Scientist: A tryptophan on a strand near the N terminus stands out in this site, beside helices mixing charged and greasy side chains. The target is a toxin from Cyanophyceae, possibly just one domain, and the binder is a nanobody, numbered sequentially rather than by an antibody scheme.

Target: MQGYWLSEQAELDYREILAFTLEQWGVDQFNQYADLLENTFDRLVEMPALGSRRDDIKPGFYRYRVGQHYIFYRIAEETVQIARILHIRRNATATFFEGLRF

Starting nanobody: QVQLVESGGRLVQTGGSLRLSCAASGDTALIRAMGWFRQAPGKEREFVAAIRLRSGNTYYADSVAGRFTISRDNAKNTVALQMNSLKPEDTAIYYCAASYFVSGYRRPDYWGQGTQVTVSS

Structure prediction before any mutation:
Amino acid sequence: MQGYWLSEQAELDYREILAFTLEQWGVDQFNQYADLLENTFDRLVEMPALGSRRDDIKPGFYRYRVGQHYIFYRIAEETVQIARILHIRRNATATFFEGLRF
Amino acid sequence: QVQLVESGGRLVQTGGSLRLSCAASGDTALIRAMGWFRQAPGKEREFVAAIRLRSGNTYYADSVAGRFTISRDNAKNTVALQMNSLKPEDTAIYYCAASYFVSGYRRPDYWGQGTQVTVSS
């Protein structure tokens, strides 16, 4: 696996999560949660099959839990393509994955 | 706001070495990655090297792997790029870059103004 790539939507998801964490809990928690997310992206590159298949949402997609969020991703072009990062309480439907840009 | 200032670009001969430096100032406590890009005349800006500031993990473009080394001085909020075995193809403006967010090493949030490196035959 040659690495990972966030979609435009996933980048916005990530920025929103970390901005909220910073505002609510400060710099130390921002850095700890950012470390957790980054380490998880690296683990998915090393072992892409760690996630659960979610073809019911969109064919070829996987889901992996990290902290209070799910990472939704696919494997394409020898990369882990991170499609969305959504809170675990969010009801993710197929429309959340339409128009993705990598 | 983050400001990035590069230094160290100059003319060197093929096979020579050069060390670039980048100082970050402003709201630097949230910077998670720093790195270098370069742009040769008539070409797109391309990734050179990056370092994740908390883990120390480093990443290099294939064209520079084994010749260039990125490092960070945490006490001074600086990163350096040691460039060895320089080739004429390394001639470019070198830009320092920084990211608050994990967009990886491809979508920096901040750019410096650049420093010129010229490698003569």

Colleague: That is the target's Trp5. Every structure and binding change here comes from computational prediction, not observation.

Scientist: In CDR3, the binder's Phe101 rests against the target's Tyr14, Arg15 and Leu18. Does F101Y make the association less stable?

Colleague: No, predicted stability is about the same, so the baseline stays. Tyrosine keeps Tyr14 and Arg15 but loses Leu18. The shared ring probably does most of the work.

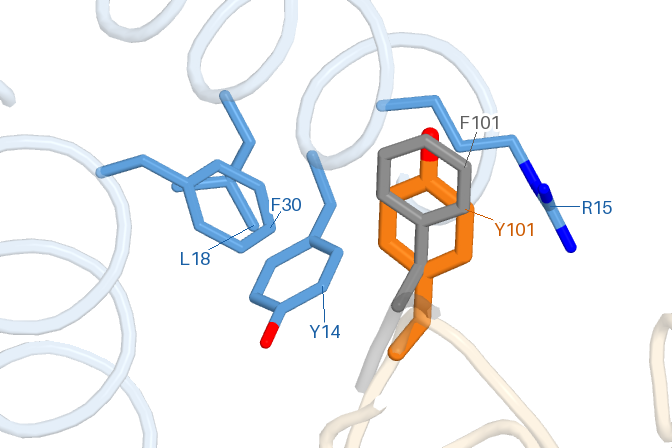
F101Y beside the target's Tyr14, Arg15, Leu18 and Phe30, with the old side chain gray, the new one orange and target residues blue. Dashes in these pictures mark polar contacts in a single prediction; the discussion ignores those that don't recur across predictions.

Scientist: Arg107, also in CDR3, forms a salt bridge with the target's Glu11. Which binds more strongly, R107N or the baseline?

Colleague: Neither; they look equivalent in the predictions, and the change is dropped. Asparagine only grazes Glu11, while the binder's Ala29 gains a backbone hydrogen bond to the target's Asn31. The bridge seems dispensable here.

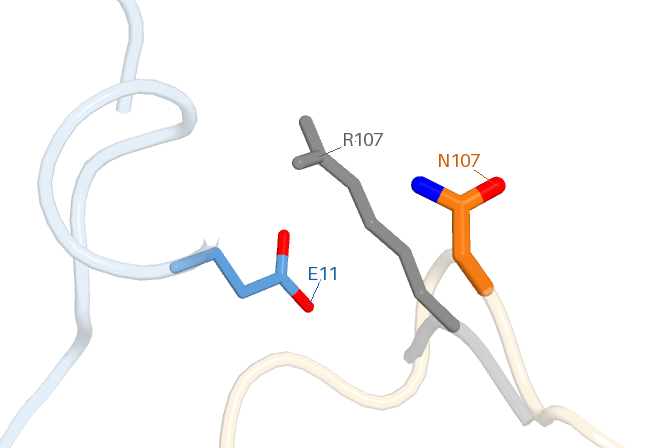
R107N near the target's Glu11, with the old binder laid onto the new pose.

Scientist: Leu30 in CDR1 lies on the target's hydrophobic Leu22, Val27 and Phe30. Will L30T let the binder engage more strongly?

Colleague: Yes, more strongly by prediction, and it becomes the baseline. Threonine retains Leu22 and Phe30. The Ala29 bond to Asn31 appears, and the binder's Tyr105 meets Trp5. A smaller side chain may let the loop settle closer.

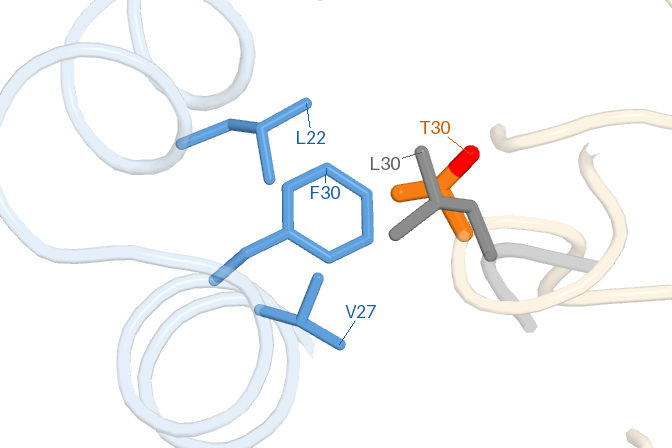
L30T with the target's Leu22, Val27 and Phe30.

Scientist: Now Phe101 contacts the target's Glu11, Tyr14 and Arg15, while Arg107 only brushes Glu11 and Arg15. Any binding penalty from F101Y/R107N?

Colleague: None is predicted, and no bonus either, so neither is kept. Tyrosine holds Tyr14 and Arg15, and Asn107 makes a backbone hydrogen bond to Arg15, perhaps a roughly even exchange.

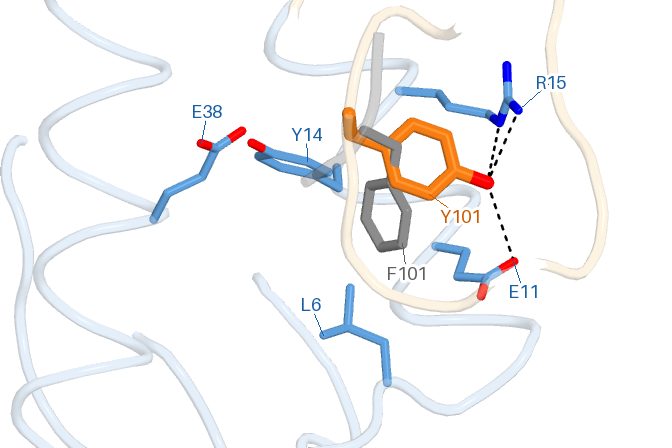
F101Y, from F101Y/R107N, among the target's Leu6, Glu11, Tyr14, Arg15 and Glu38.

Scientist: Arg54 in CDR2 leans on the target's Asn31 and forms a salt bridge with Asp35. With Phe101 placed as before, does R54N/F101K destabilize the association?

Colleague: Yes, the modelled association is far less stable, and the pair is discarded. Asn54 offers Asp35 only a hydrogen bond, and Lys101 contacts only Tyr14. Losing a charge pair or putting a positive charge near Arg15 could each hurt; this step cannot separate them.

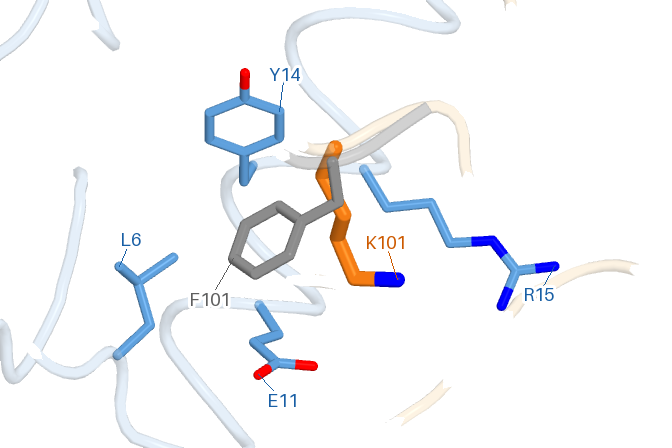
F101K, from R54N/F101K, with the target's Leu6, Glu11, Tyr14 and Arg15.

Scientist: Take F101Y alone on this baseline, where the ring meets the target's Glu11, Tyr14 and Arg15. How do the two rank?

Colleague: They come out level in predicted binding, so phenylalanine stays. Tyrosine keeps all three contacts and hydrogen-bonds to Glu11 and Arg15. Those bonds may merely repay the cost of taking polar groups out of water.

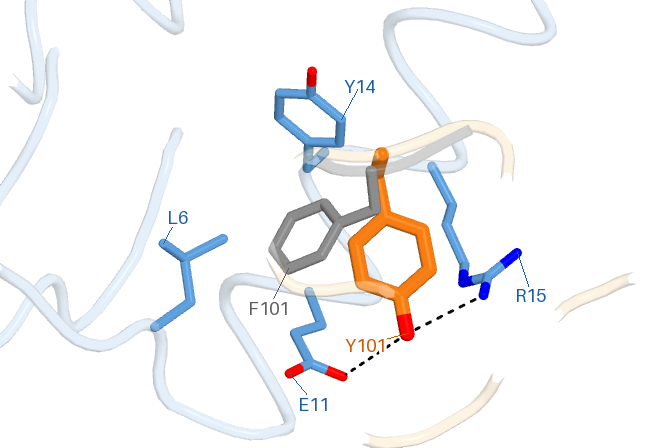
F101Y against the target's Leu6, Glu11, Tyr14 and Arg15.

Scientist: Ser99 in CDR3 has no lasting contact with the target. Will S99G strengthen engagement?

Colleague: Yes, computed binding is stronger, and the change is carried forward. Glycine makes no steady contact either, but the pose shifts. The binder's Arg52 trades its salt bridge with the target's Asp42 for a hydrogen bond to Tyr14, and Arg54 loses some packing. The binder's Tyr59 now reaches the target's Trp5 and Tyr4 backbone. Glycine's backbone freedom may allow this reseating.

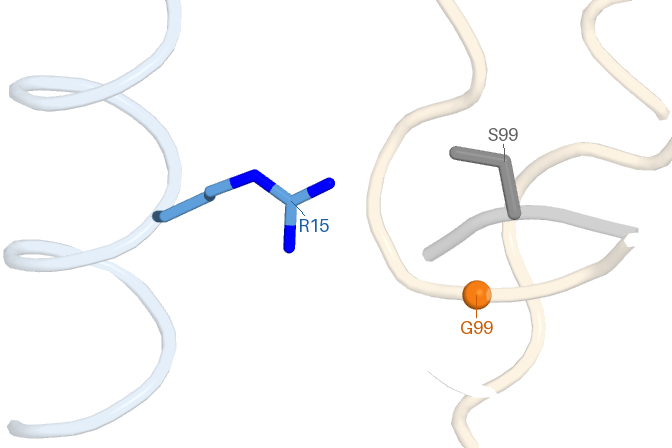
S99G with the target's Arg15.

Scientist: Asn57 in CDR2 hydrogen-bonds to the target's Asp42, and Tyr100 in CDR3 covers its Arg15, Leu18, Ala19 and Phe30. Is there a penalty from N57F/Y100Q?

Colleague: Yes, a large predicted penalty, so the baseline holds. The variant cannot be placed reliably, leaving its contacts unknown. Phenylalanine cannot replace that hydrogen bond, and glutamine lacks a broad ring; either or both could be responsible.

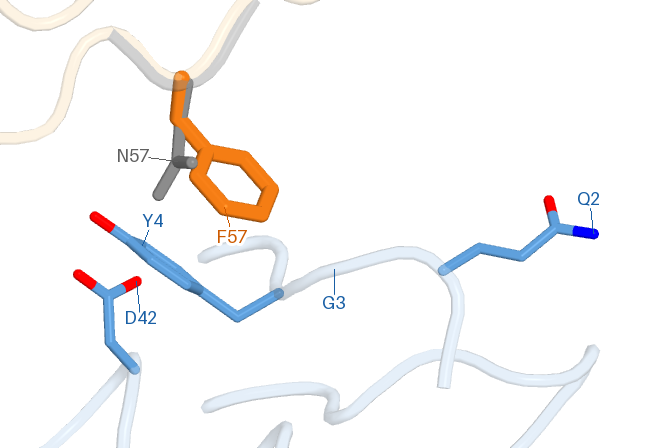
N57F, from N57F/Y100Q, laid onto the earlier pose near the target's Gln2, Gly3, Tyr4 and Asp42.

Scientist: In this baseline, Arg107 just skims the target's Arg15. Does R107N make the complex less stable?

Colleague: Yes, it is predicted to be less stable and is rejected. Asparagine finds no steady partner, Tyr59 loses the target's Tyr4 and Trp5, and Tyr105 loses Ser7. Local contacts don't explain it. Since this change was neutral earlier, its effect seems to depend on the pose.

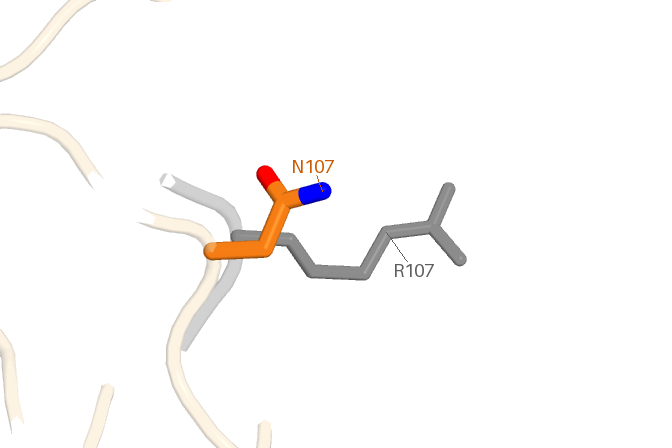
R107N, with the old binder laid onto the new pose.

Scientist: Thr30 currently touches the target's Leu22, Val27 and Phe30. Which binds more strongly, the reversal T30L or the baseline?

Colleague: The baseline does in the predictions, and it stays. Leucine misses Val27. The binder's Arg52 and Arg54 gain packing, but Arg52 loses Tyr14 and Tyr59 loses its strand contacts. Extra bulk may nudge the binder out of position.

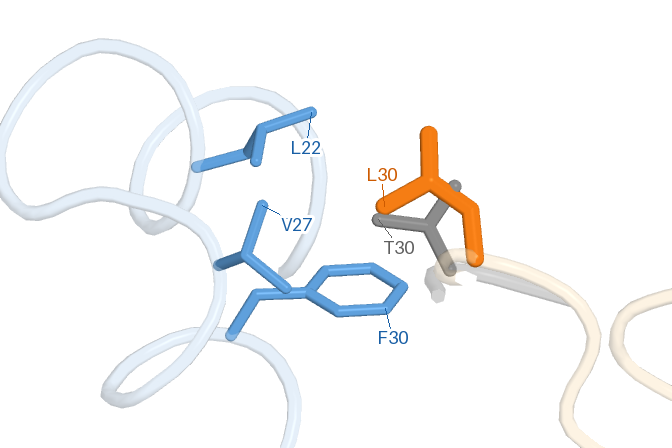
T30L against the target's Leu22, Val27 and Phe30.

Scientist: Ser55 in CDR2 sits at the fringe of the target's Tyr4 and Asp42. Will S55P give stronger engagement?

Colleague: No, weaker by prediction, so serine remains. Proline makes no steady contact, and the neighboring Arg52, Asn57 and Tyr59 each lose a hydrogen bond to the target. Its rigid backbone probably distorts the loop.

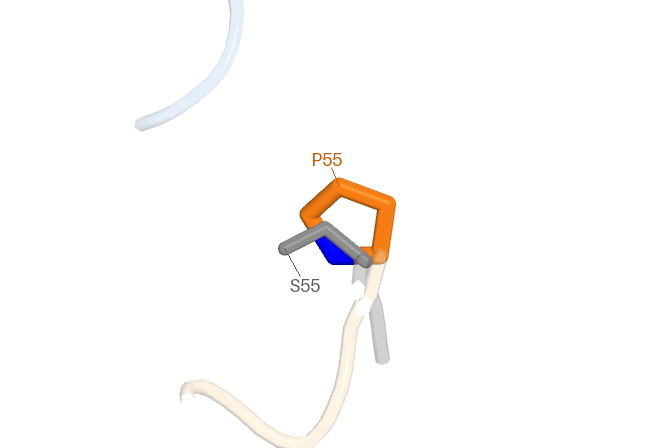
S55P, with the old binder laid onto the new pose.

Scientist: Tyr105 in CDR3 hydrogen-bonds to the target's Trp5 and Phe102 backbone and nestles against Ser7, Glu8 and Phe102. Thr30 is still on its hydrophobic patch. Any penalty from T30P/Y105G?

Colleague: Yes, a heavy one is predicted, and both are dropped. Pro30 hardly reaches the target's Leu22 and Phe30, and Gly105 hardly reaches Trp5. Despite some new contacts from Arg52 and Arg54, Ala29 loses its bond to Asn31. Two loops may be disturbed, and neither change can be singled out.

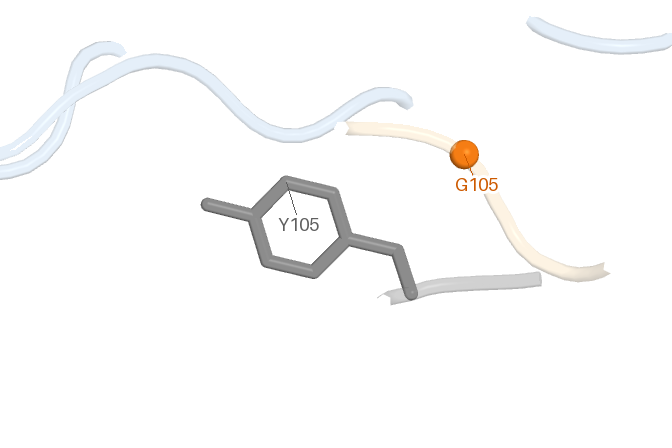
Y105G, from T30P/Y105G, with the old binder laid onto the new pose.

Scientist: Tyr100 spans the target's Arg15, Leu18, Ala19 and Phe30. Does Y100T lower the association's stability?

Colleague: Yes, computed stability falls, so tyrosine stays. Threonine hydrogen-bonds to Arg15 but gives up the packing. The binder's Phe101 also loses Leu6, and Tyr59 leaves the strand. This hydrophobic surface seems to need a large side chain, which fits the earlier glutamine result too.

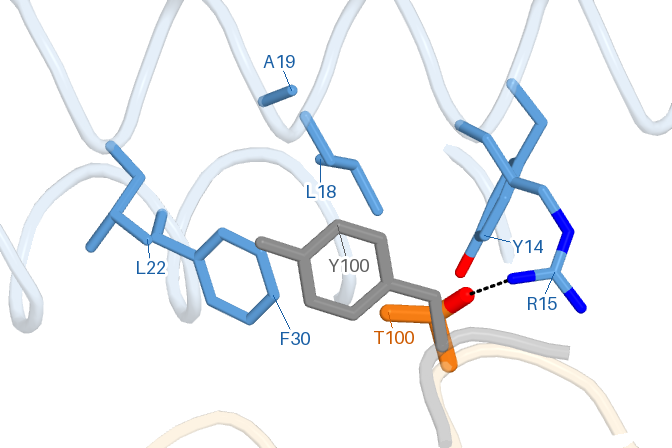
Y100T among the target's Tyr14, Arg15, Leu18, Ala19, Leu22 and Phe30.

Scientist: Return to Tyr105, with its contacts to the target's Trp5, Ser7, Glu8 and Phe102. How does Y105M rank against the baseline?

Colleague: The predictions put them about equal, and the baseline stands. Methionine only brushes Trp5, and the pose shifts. The Arg52 bond to Tyr14 and the Tyr59 contacts go, while Arg52 gains packing on the target's Glu38, and Arg54 on Asn31 and Asp35. Those gains may compensate, though similar ones did not rescue T30L.

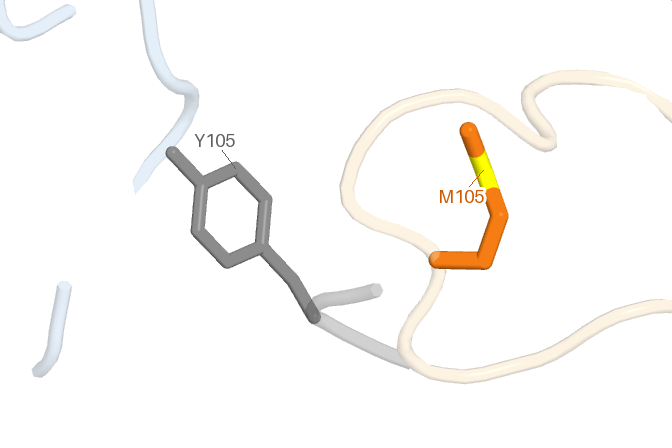
Y105M, with the old binder laid onto the new pose.

Scientist: Isoleucine is branched like Thr30, which sits on the target's Leu22, Val27 and Phe30. Will T30I let the binder engage more strongly?

Colleague: No, less strongly as modelled, so threonine is retained. Like leucine, it misses Val27, and the same Arg52 and Tyr59 contacts disappear. Branching apparently isn't enough; threonine's size or hydroxyl may matter.

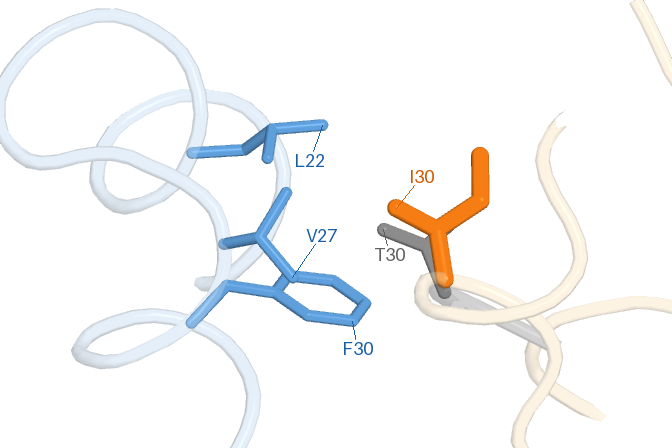
T30I with the target's Leu22, Val27 and Phe30.

Scientist: Tyr59 in CDR2 hydrogen-bonds to the target's Tyr4 backbone and rests on Trp5, while Arg107 grazes Arg15. Any binding penalty from Y59F/R107K?

Colleague: None; the prediction is a bonus, and both join the baseline. Phe59 gives up the hydrogen bond but lies against both Tyr4 and Trp5, while Lys107 still only grazes Arg15. Better aromatic packing is plausible, but neither change is isolated here.

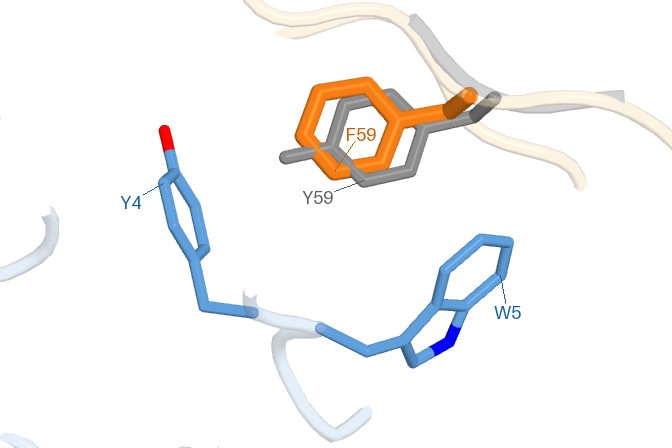
Y59F, from Y59F/R107K, with the target's Tyr4 and Trp5.

Scientist: Which design comes out best overall?

Colleague: The one carrying L30T/Y59F/S99G/R107K. Its predicted binding is far better than the start's, with a confidently modelled interface.

Final nanobody: QVQLVESGGRLVQTGGSLRLSCAASGDTATIRAMGWFRQAPGKEREFVAAIRLRSGNTFYADSVAGRFTISRDNAKNTVALQMNSLKPEDTAIYYCAAGYFVSGYRKPDYWGQGTQVTVSS

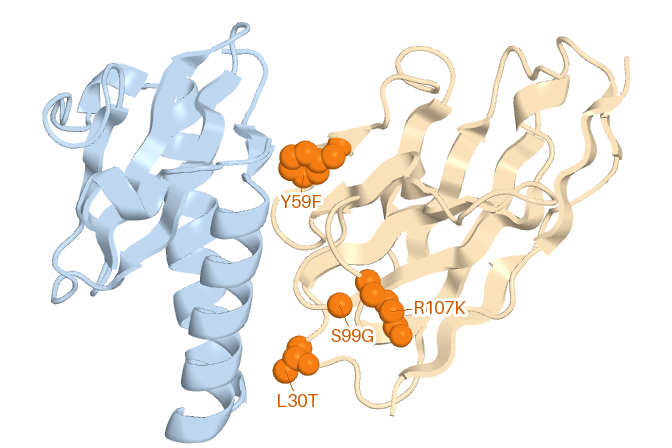
The whole final complex, with the target pale blue, the binder pale orange and side chains that differ from the start as orange spheres.

Scientist: So what does this target want from a binder?

Colleague: The predictions favor aromatic rings at binder position 100, over the target's Leu18, Ala19 and Phe30, and at 101, against Leu6, Glu11 and Tyr14. Phe59 suits the target's Tyr4 and Trp5 alongside Lys107. Tyr105 also contacts Trp5, though methionine is tolerated. They favor compact threonine at 30 and glycine at 99.

Charges complement the target's helices: the binder's Arg32, Arg52 and Arg54 meet Asp35 and Glu38, and its Asp109 meets Arg15, while Asn57 hydrogen-bonds to Asp42. None of these is tested alone.

The predictions argue against leucine or isoleucine at 30, proline at 55, threonine at 100, asparagine at 107 once Gly99 is present, and the pairs R54N/F101K, N57F/Y100Q and T30P/Y105G. They favor changes that seat the whole binder well, since an extra hydrogen bond or a greasier side chain does not by itself improve the fit.